The starting design is an antibody Fv modelled against the M protein trans-acting positive regulator (MGA) HTH domain protein of Streptococcus ictaluri. All structures and binding outcomes here come from computation, not measurement.

Target: MKIDHLMTKDRSAQYQMMRSLHKVKNGLALKDLMTQLKLSKVTLIKYIDQLNHLFKDKEIVACLSSDEDSLYLEMSTYLSWTSIQSLLLEDSLSYQNE

Starting design: VH: QVQLQESGPGLVKPSETLSLTCTVSGGSLSSRGSYWGWIRQPPGKGLEWIGSIDYDGITNYNPSLKSRVTISVDTSKNQFSLKMNSMTAADTAVYYCAREKRLVLLDGEPRDIQYVNYWGQGTLVTVSS VL: QSALTQPPSVSGAPGQRVAISCTGSSANIGGGYGVHWYQQLPRTAPKLLIYGNNRRASGVPDRFSGSQSGTSASLVITGLQPEDEADYFCQSYDSSLDILVFGTGTKVTVL

The two are predicted to dock like this:
Amino acid sequence: MKIDHLMTKDRSAQYQMMRSLHKVKNGLALKDLMTQLKLSKVTLIKYIDQLNHLFKDKEIVACLSSDEDSLYLEMSTYLSWTSIQSLLLEDSLSYQNE
Amino acid sequence: QVQLQESGPGLVKPSETLSLTCTVSGGSLSSRGSYWGWIRQPPGKGLEWIGSIDYDGITNYNPSLKSRVTISVDTSKNQFSLKMNSMTAADTAVYYCAREKRLVLLDGEPRDIQYVNYWGQGTLVTVSS
Amino acid sequence: QSALTQPPSVSGAPGQRVAISCTGSSANIGGGYGVHWYQQLPRTAPKLLIYGNNRRASGVPDRFSGSQSGTSASLVITGLQPEDEADYFCQSYDSSLDILVFGTGTKVTVL
Repeated sequence: MKIDHLMTKDRSAQYQMMRSLHKVKNGLALKDLMTQLKLSKVTLIKYIDQLNHLFKDKEIVACLSSDEDSLYLEMSTYLSWTSIQSLLLEDSLSYQNE
Repeated sequence: QVQLQESGPGLVKPSETLSLTCTVSGGSLSSRGSYWGWIRQPPGKGLEWIGSIDYDGITNYNPSLKSRVTISVDTSKNQFSLKMNSMTAADTAVYYCAREKRLVLLDGEPRDIQYVNYWGQGTLVTVSS
Repeated sequence: QSALTQPPSVSGAPGQRVAISCTGSSANIGGGYGVHWYQQLPRTAPKLLIYGNNRRASGVPDRFSGSQSGTSASLVITGLQPEDEADYFCQSYDSSLDILVFGTGTKVTVL
């Protein structure tokens, strides 16, 4: 079962953003993420801010940073991808119960 | 917006060391994904990449120049520098500092690209006795 | 070191189309590392024009376009303007040397 099917629509897009960023050593072009996820730049920026707030609120050592055309992910070497997956799934279920 | 400004002497004697500094404004040397490079252009000729230093302090140098080149950072002044030993007349050129960028494009098969998105104005260095 | 090969000069009248070739090898252009283009106006620093083969930098008019095929790339200027008179350089990454490699440069003259 694919984990992204257990999420809200917004969280599923954010999961795919994180998955794409996690797979690369450098950054990704914002335009390419917008095209692949079918998002506006405004929505993409909103999702970046939401993810950074989530990381801060849950004391996860990860941060997204962007410039005018690129997006970068920094993660603690002690943080696993599985931890990010679980965080996004858990938070998505919590959001749904509001 | 990132701006780059070279400073240093315009005249260097043969066999001596060139020392140039680049002051960065509108951005941080530690910005993720940024590489800080030096590129030179002999008068009326093409461009030659000298080397770069990344946001983590890792250097990469053109193999043809590597034995003579050191690139370093001073994060407290938001500056990076070039030292090039054993200068000769063949080293006379305009020297540019540069912000280089690496990112992955996903408009097909993933492609790692590396390019220069900002250039300094350049400073002429003449090697003459 | 090897440079990417460009014609030394091209020319056209205002409003015409000019094309600039850039030829490399499998270690650079043919390796999928992209081709980037810089415009250098007289007595100025180079400026990014095109990156990633065909992506215009911010503020670059749509009369500039780029493409890549095999070990070669092309920059096309349509509707040539007097202000387009400049030197143009291509650039890629060379994986065999682990360097940025530049083209030999092309002077565009507007007649």

Numbering runs sequentially along each chain. The heavy-chain CDR-H3 loop makes most of the contact: R99 forms a salt bridge with target D67, while K101 pairs with D67 and D69 and hydrogen-bonds to S70. Heavy-chain R102, L103, V104 and L106 lie along the target from V24 to Q36, anchored by backbone hydrogen bonds. Heavy-chain R32, in CDR-H1, rests on target Y72 and E74, and light-chain R55 pairs with target D32. Each mutant is compared with the parent sequence, the best design so far.

What happens with heavy-chain D112Y + light-chain Y51K?

Prediction: The mutant is predicted to bind worse. In the parent sequence, D112 only grazes target N26, and framework Y51 grazes target D69. A lysine might seem suited to that aspartate, but the mutant has no reliable pose, so contacts cannot explain the loss.

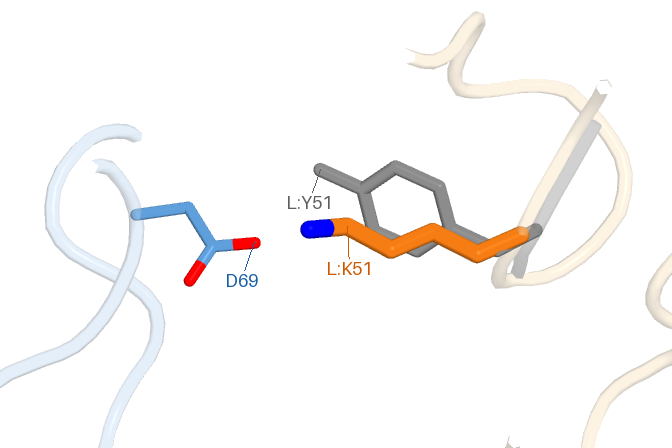
Light-chain Y51K near target D69, with the old side chain gray, the new one orange and target residues blue. Dashes in these pictures mark polar contacts in a single prediction; some don't hold up in repeat predictions, and the text doesn't count them.

How does heavy-chain K101T + R102L fare?

Prediction: Predicted affinity decreases sharply. The changes remove two positive charges, and no dependable pose emerges. Threonine cannot form the lysine's salt bridges with target D67 and D69, a plausible cause, though R102, which lay against N26, is replaced too.

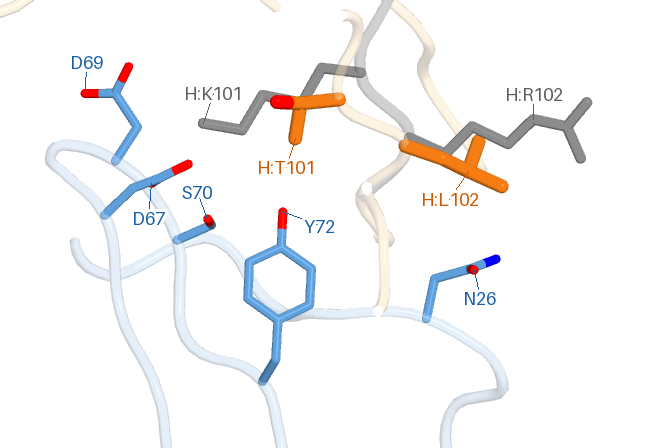
Heavy-chain K101T + R102L with target N26, D67, D69 and S70.

What about heavy-chain K101A + R102L + L105M?

Prediction: This is a far poorer predicted binder. Its placement is uncertain, and L105 had only brushed target A29 and D32. The shared loss of K101 and R102 suggests that one or both matter.

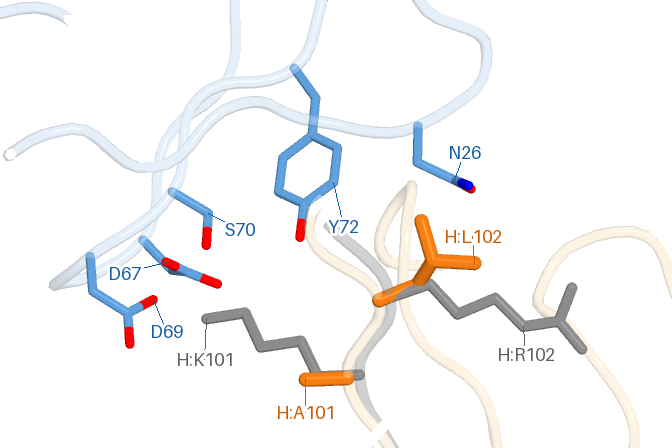
Heavy-chain K101A + R102L, overlaid on the parent pose, with target N26, D67 and D69.

What does heavy-chain G33M + N117R do?

Prediction: It is predicted to boost binding. In CDR-H1, glycine hardly reached target Y72, whereas methionine packs against the ring. In CDR-H3, N117 had no stable partner, whereas arginine forms a salt bridge with target D69. Either gain could outweigh the loss of heavy-chain R99's bridge to D67. Both changes enter the parent sequence.

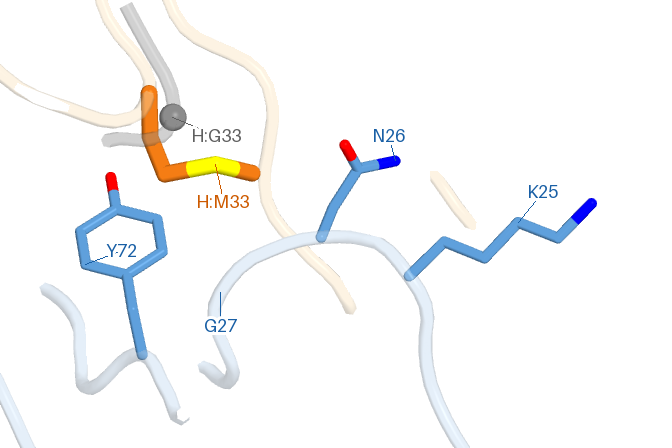
Heavy-chain G33M with target N26, G27 and Y72.

Where does heavy-chain R32S + R102W + L105W lead?

Prediction: The calculation strongly disfavors it. In the parent sequence, R32 forms a salt bridge with target E74, which serine cannot do. The tryptophans might also crowd the surface around N26, A29 and D32, but without a trustworthy pose that is conjecture.

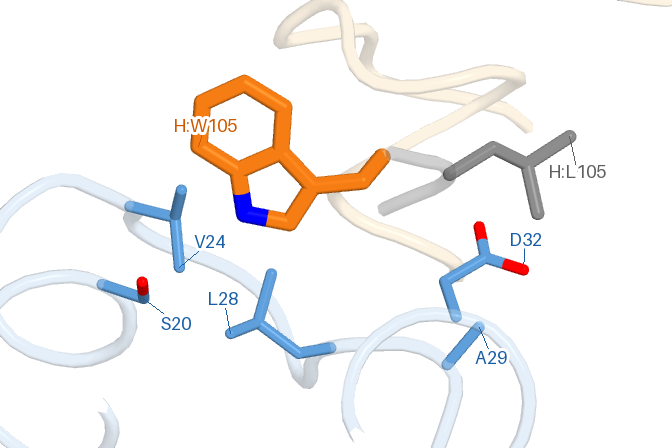
Heavy-chain L105W, overlaid on the parent pose, with target L28, A29 and D32.

What is the effect of heavy-chain L103F + L106M?

Prediction: Predicted affinity is essentially unchanged. F103 keeps the leucine's contacts with target A29 and S70 and adds D69, while M106 extends to target L33 and Q36. However, heavy-chain K101 loses its hydrogen bond to S70, and V104 its contact with N26, so gains and losses may cancel. The parent sequence stays.

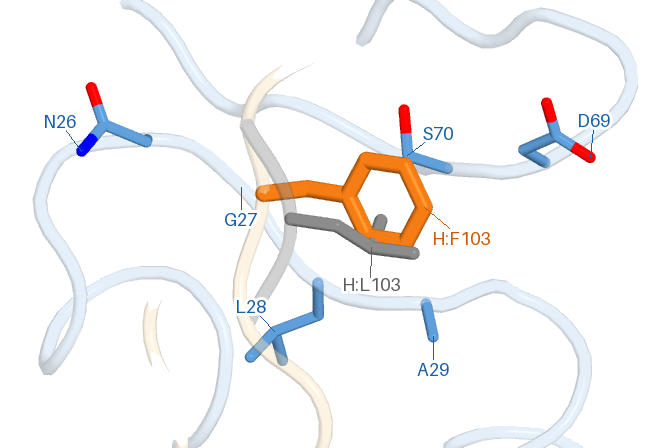
Heavy-chain L103F with target A29, D69 and S70.

And heavy-chain L103F + L106M + P110R?

Prediction: This mutant is predicted to bind better. F103 again spans target A29, D69 and S70, M106 lies on L28, and heavy-chain M33 spreads onto S65, S66 and D67. Only P110R separates this mutant from the last, so it tips the balance in this background. Yet the arginine merely brushes target K23 and V24, so the benefit may be indirect, perhaps through loop shape once proline is gone. All three changes are kept.

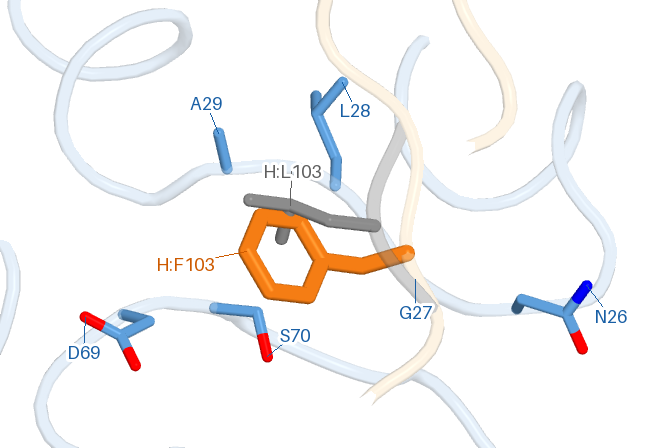
Heavy-chain L103F with target G27, A29, D69 and S70.

How does heavy-chain R32N + Y55I + D107S compare?

Prediction: It is predicted to bind much worse. No pose is convincing. D107 sat close to target D32, a like charge, but also made a backbone hydrogen bond to it, and Y55 in CDR-H2 had no lasting contact. Any relief from repulsion may be outweighed by losing R32's bridge to target E74.

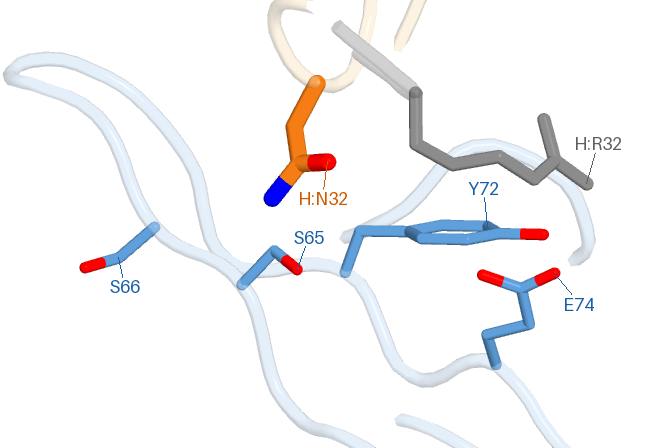
Heavy-chain R32N, overlaid on the parent pose, with target Y72 and E74.

What follows from heavy-chain Y55D + R102S + Y115L?

Prediction: Predicted affinity decreases greatly. S102 hydrogen-bonds to target N26 where arginine had packed, L115 loses the tyrosine's faint touch on D69, and position 55 remains unengaged. Heavy-chain M33 also withdraws from target S65, S66 and D67. Lost packing and a more negative binder may both hurt beside this acidic patch.

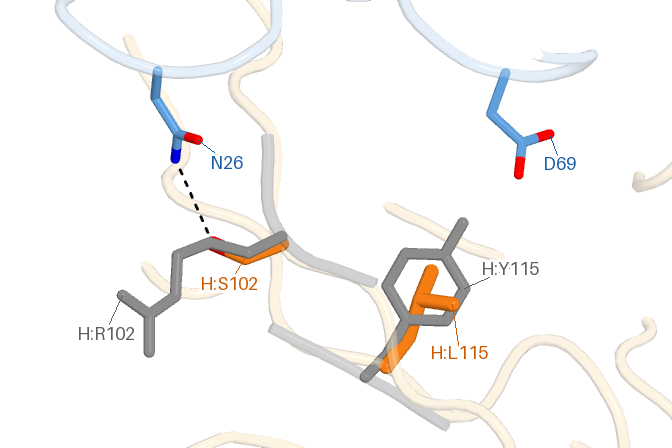
Heavy-chain R102S + Y115L with target N26 and D69.

What would heavy-chain S31L + M33A + K101R do?

Prediction: It is predicted to diminish binding. Position 31 makes no stable contact either way. Alanine retains only target Y72 from methionine's broad footprint, and R101 keeps the bridge to D67 but trades the one to D69 for a hydrogen bond to S70. Either loss could be responsible.

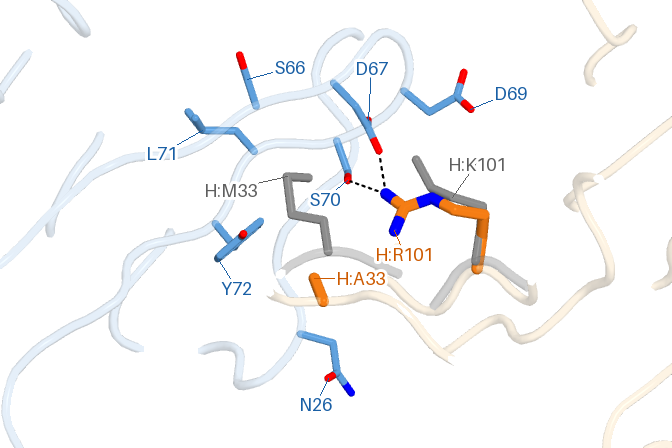
Heavy-chain M33A + K101R with target D67, D69, S70 and Y72.

What comes of heavy-chain Y115F + Y118S?

Prediction: The calculation favors this mutant. F115 skims target D69 much as tyrosine did. S118 gives up the tyrosine's hydrogen bond to target E68, and heavy-chain R99 now forms a salt bridge with that glutamate. The smaller residue may free E68 for a charged partner, though neither change is tested alone. Both join the parent sequence.

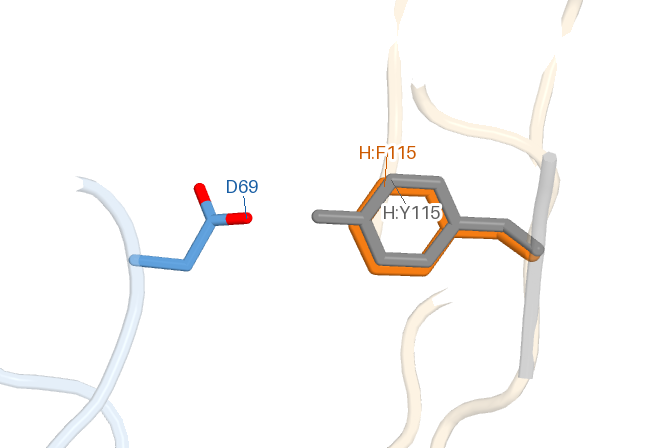
Heavy-chain Y115F with target D69.

How does heavy-chain M33A + K101R fare in this background?

Prediction: It is a poorer predicted binder. This time R101 bridges to both target D67 and D69, while A33 again touches only Y72. That points toward lost methionine packing as the cost, although the arginine substitution is not isolated.

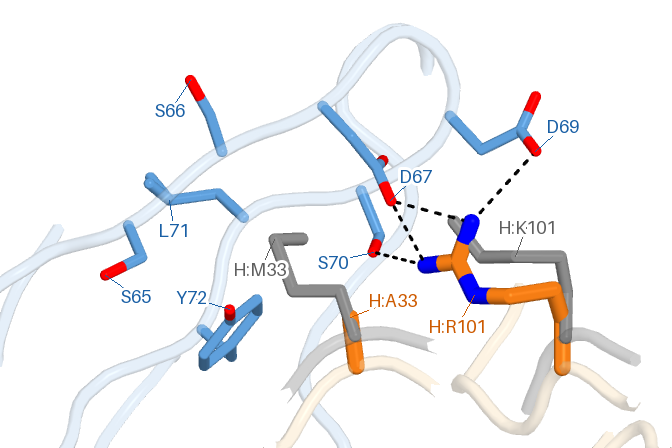
Heavy-chain M33A + K101R with target S65, S66, D67, D69 and Y72.

What happens with heavy-chain F103Y + L105D?

Prediction: Predicted affinity decreases steeply. Tyrosine preserves the ring's contacts with target A29, D69 and S70, but D105 puts a negative charge beside target D32, and heavy-chain K101 loses its bridge to D69. Repulsion is a likely contributor.

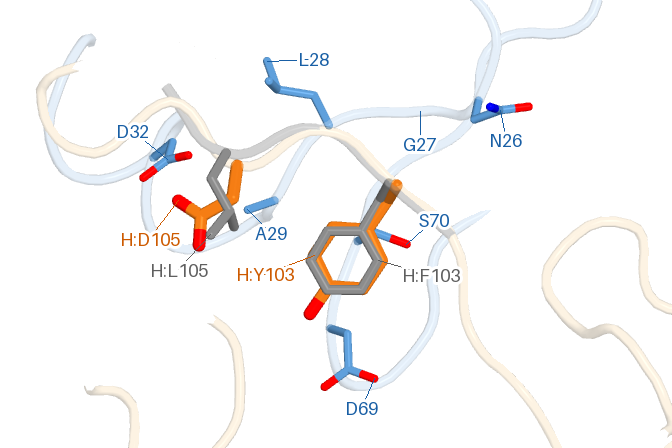
Heavy-chain F103Y + L105D with target A29, D32, D69 and S70.

What about heavy-chain R102I + F103I + D107G?

Prediction: The mutant is strongly disfavored by the calculation. I102 still meets target N26 but carries no charge, and I103 scarcely reaches the surface that phenylalanine covered. G107 removes the repulsion with target D32, but the backbone hydrogen bond goes too. Together, these probably loosen the loop's fit.

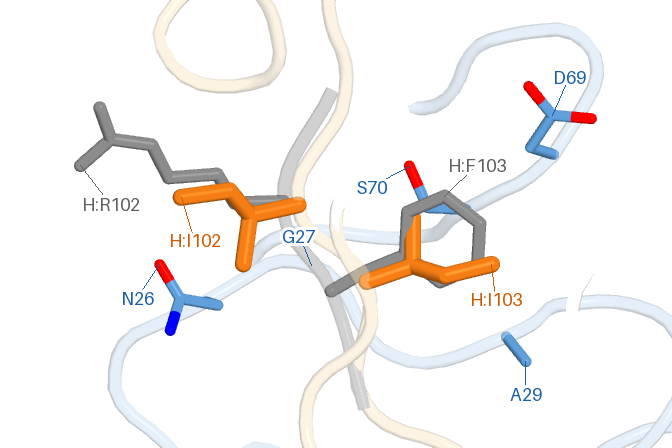
Heavy-chain R102I + F103I with target N26, A29, D69 and S70.

Where does heavy-chain K101Y + F103Y + R117Y lead?

Prediction: It is predicted to bind far worse. The model cannot place it reliably. K101 and R117 supplied the salt bridges to target D67 and D69, and neutral tyrosines probably leave those aspartates poorly compensated.

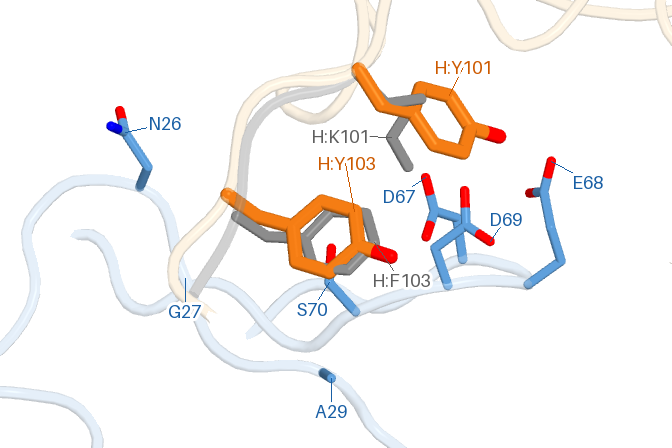
Heavy-chain K101Y + F103Y, overlaid on the parent pose, with target D67, D69 and S70.

What is the effect of heavy-chain F103Y + M106L + R117N?

Prediction: Predicted affinity decreases. Y103 gains packing on target G27 and L28 and a hydrogen bond to D69, while L106 holds the same contacts as methionine. N117, however, forfeits the salt bridge to D69 and only grazes E68, making it the likeliest source of the loss.

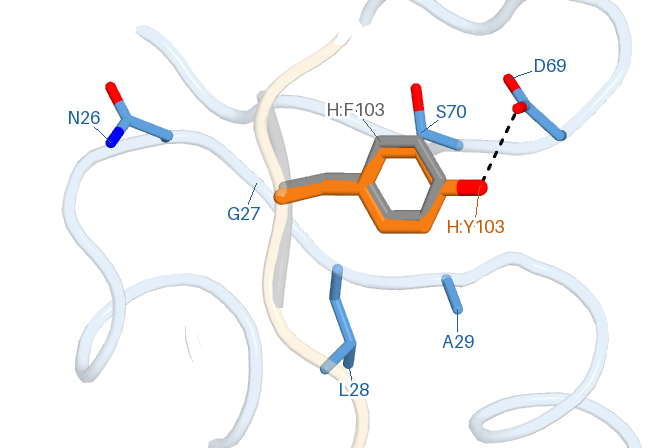
Heavy-chain F103Y with target G27, L28, A29 and D69.

How does heavy-chain F103Q + L105R + light-chain Y51V compare?

Prediction: It is a much poorer predicted binder. Q103 replaces ring packing on target D69 and S70 with hydrogen bonds, R105 barely reaches D32 despite its opposite charge, and V51 loses touch with D69. Backbone hydrogen bonds from heavy-chain V104 to A29 and D107 to D32 disappear, suggesting a less well seated loop.

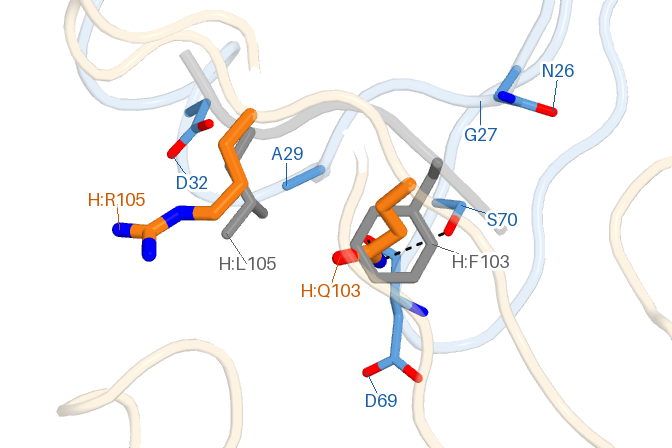
Heavy-chain F103Q + L105R with target A29, D32, D69 and S70.

The best design overall carries heavy-chain G33M + L103F + L106M + P110R + Y115F + N117R + Y118S. It has a confidently modelled interface and is predicted to bind far better than the starting design.

Final design: VH: QVQLQESGPGLVKPSETLSLTCTVSGGSLSSRMSYWGWIRQPPGKGLEWIGSIDYDGITNYNPSLKSRVTISVDTSKNQFSLKMNSMTAADTAVYYCAREKRFVLMDGERRDIQFVRSWGQGTLVTVSS VL: QSALTQPPSVSGAPGQRVAISCTGSSANIGGGYGVHWYQQLPRTAPKLLIYGNNRRASGVPDRFSGSQSGTSASLVITGLQPEDEADYFCQSYDSSLDILVFGTGTKVTVL

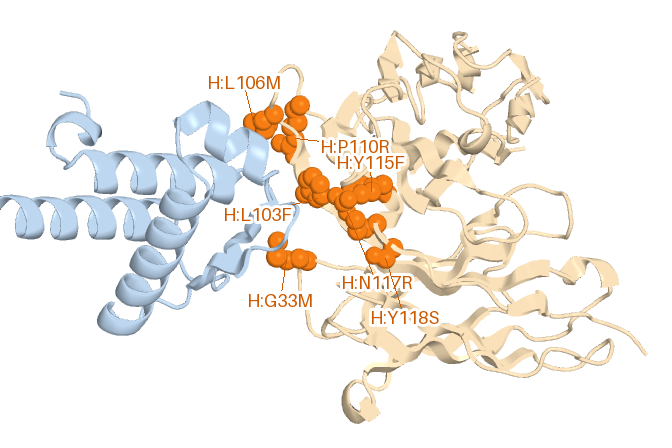
The whole final complex, with the target pale blue, the binder pale orange and side chains that differ from the start as orange spheres.

The predictions favor positive side chains facing the target's acids: heavy-chain K101, R117 and R99 at the D67–D69 loop, heavy-chain R32 at E74, and light-chain R55 at D32. They also favor broad nonpolar packing, with heavy-chain M33 across target S65 to Y72, F103 over A29, D69 and S70, and V104 and M106 against L28. The CDR-H3 backbone should keep its hydrogen bonds to target G27, A29 and D32, and arginine is preferred over proline at heavy-chain 110.

The calculations argue against neutralizing those positive residues, shrinking heavy-chain 33 or 103, or adding an acid beside target D32. Heavy-chain R102, L105 and D107 also seem best left alone: every mutant altering them is predicted to bind far worse, although none of those changes is tested by itself.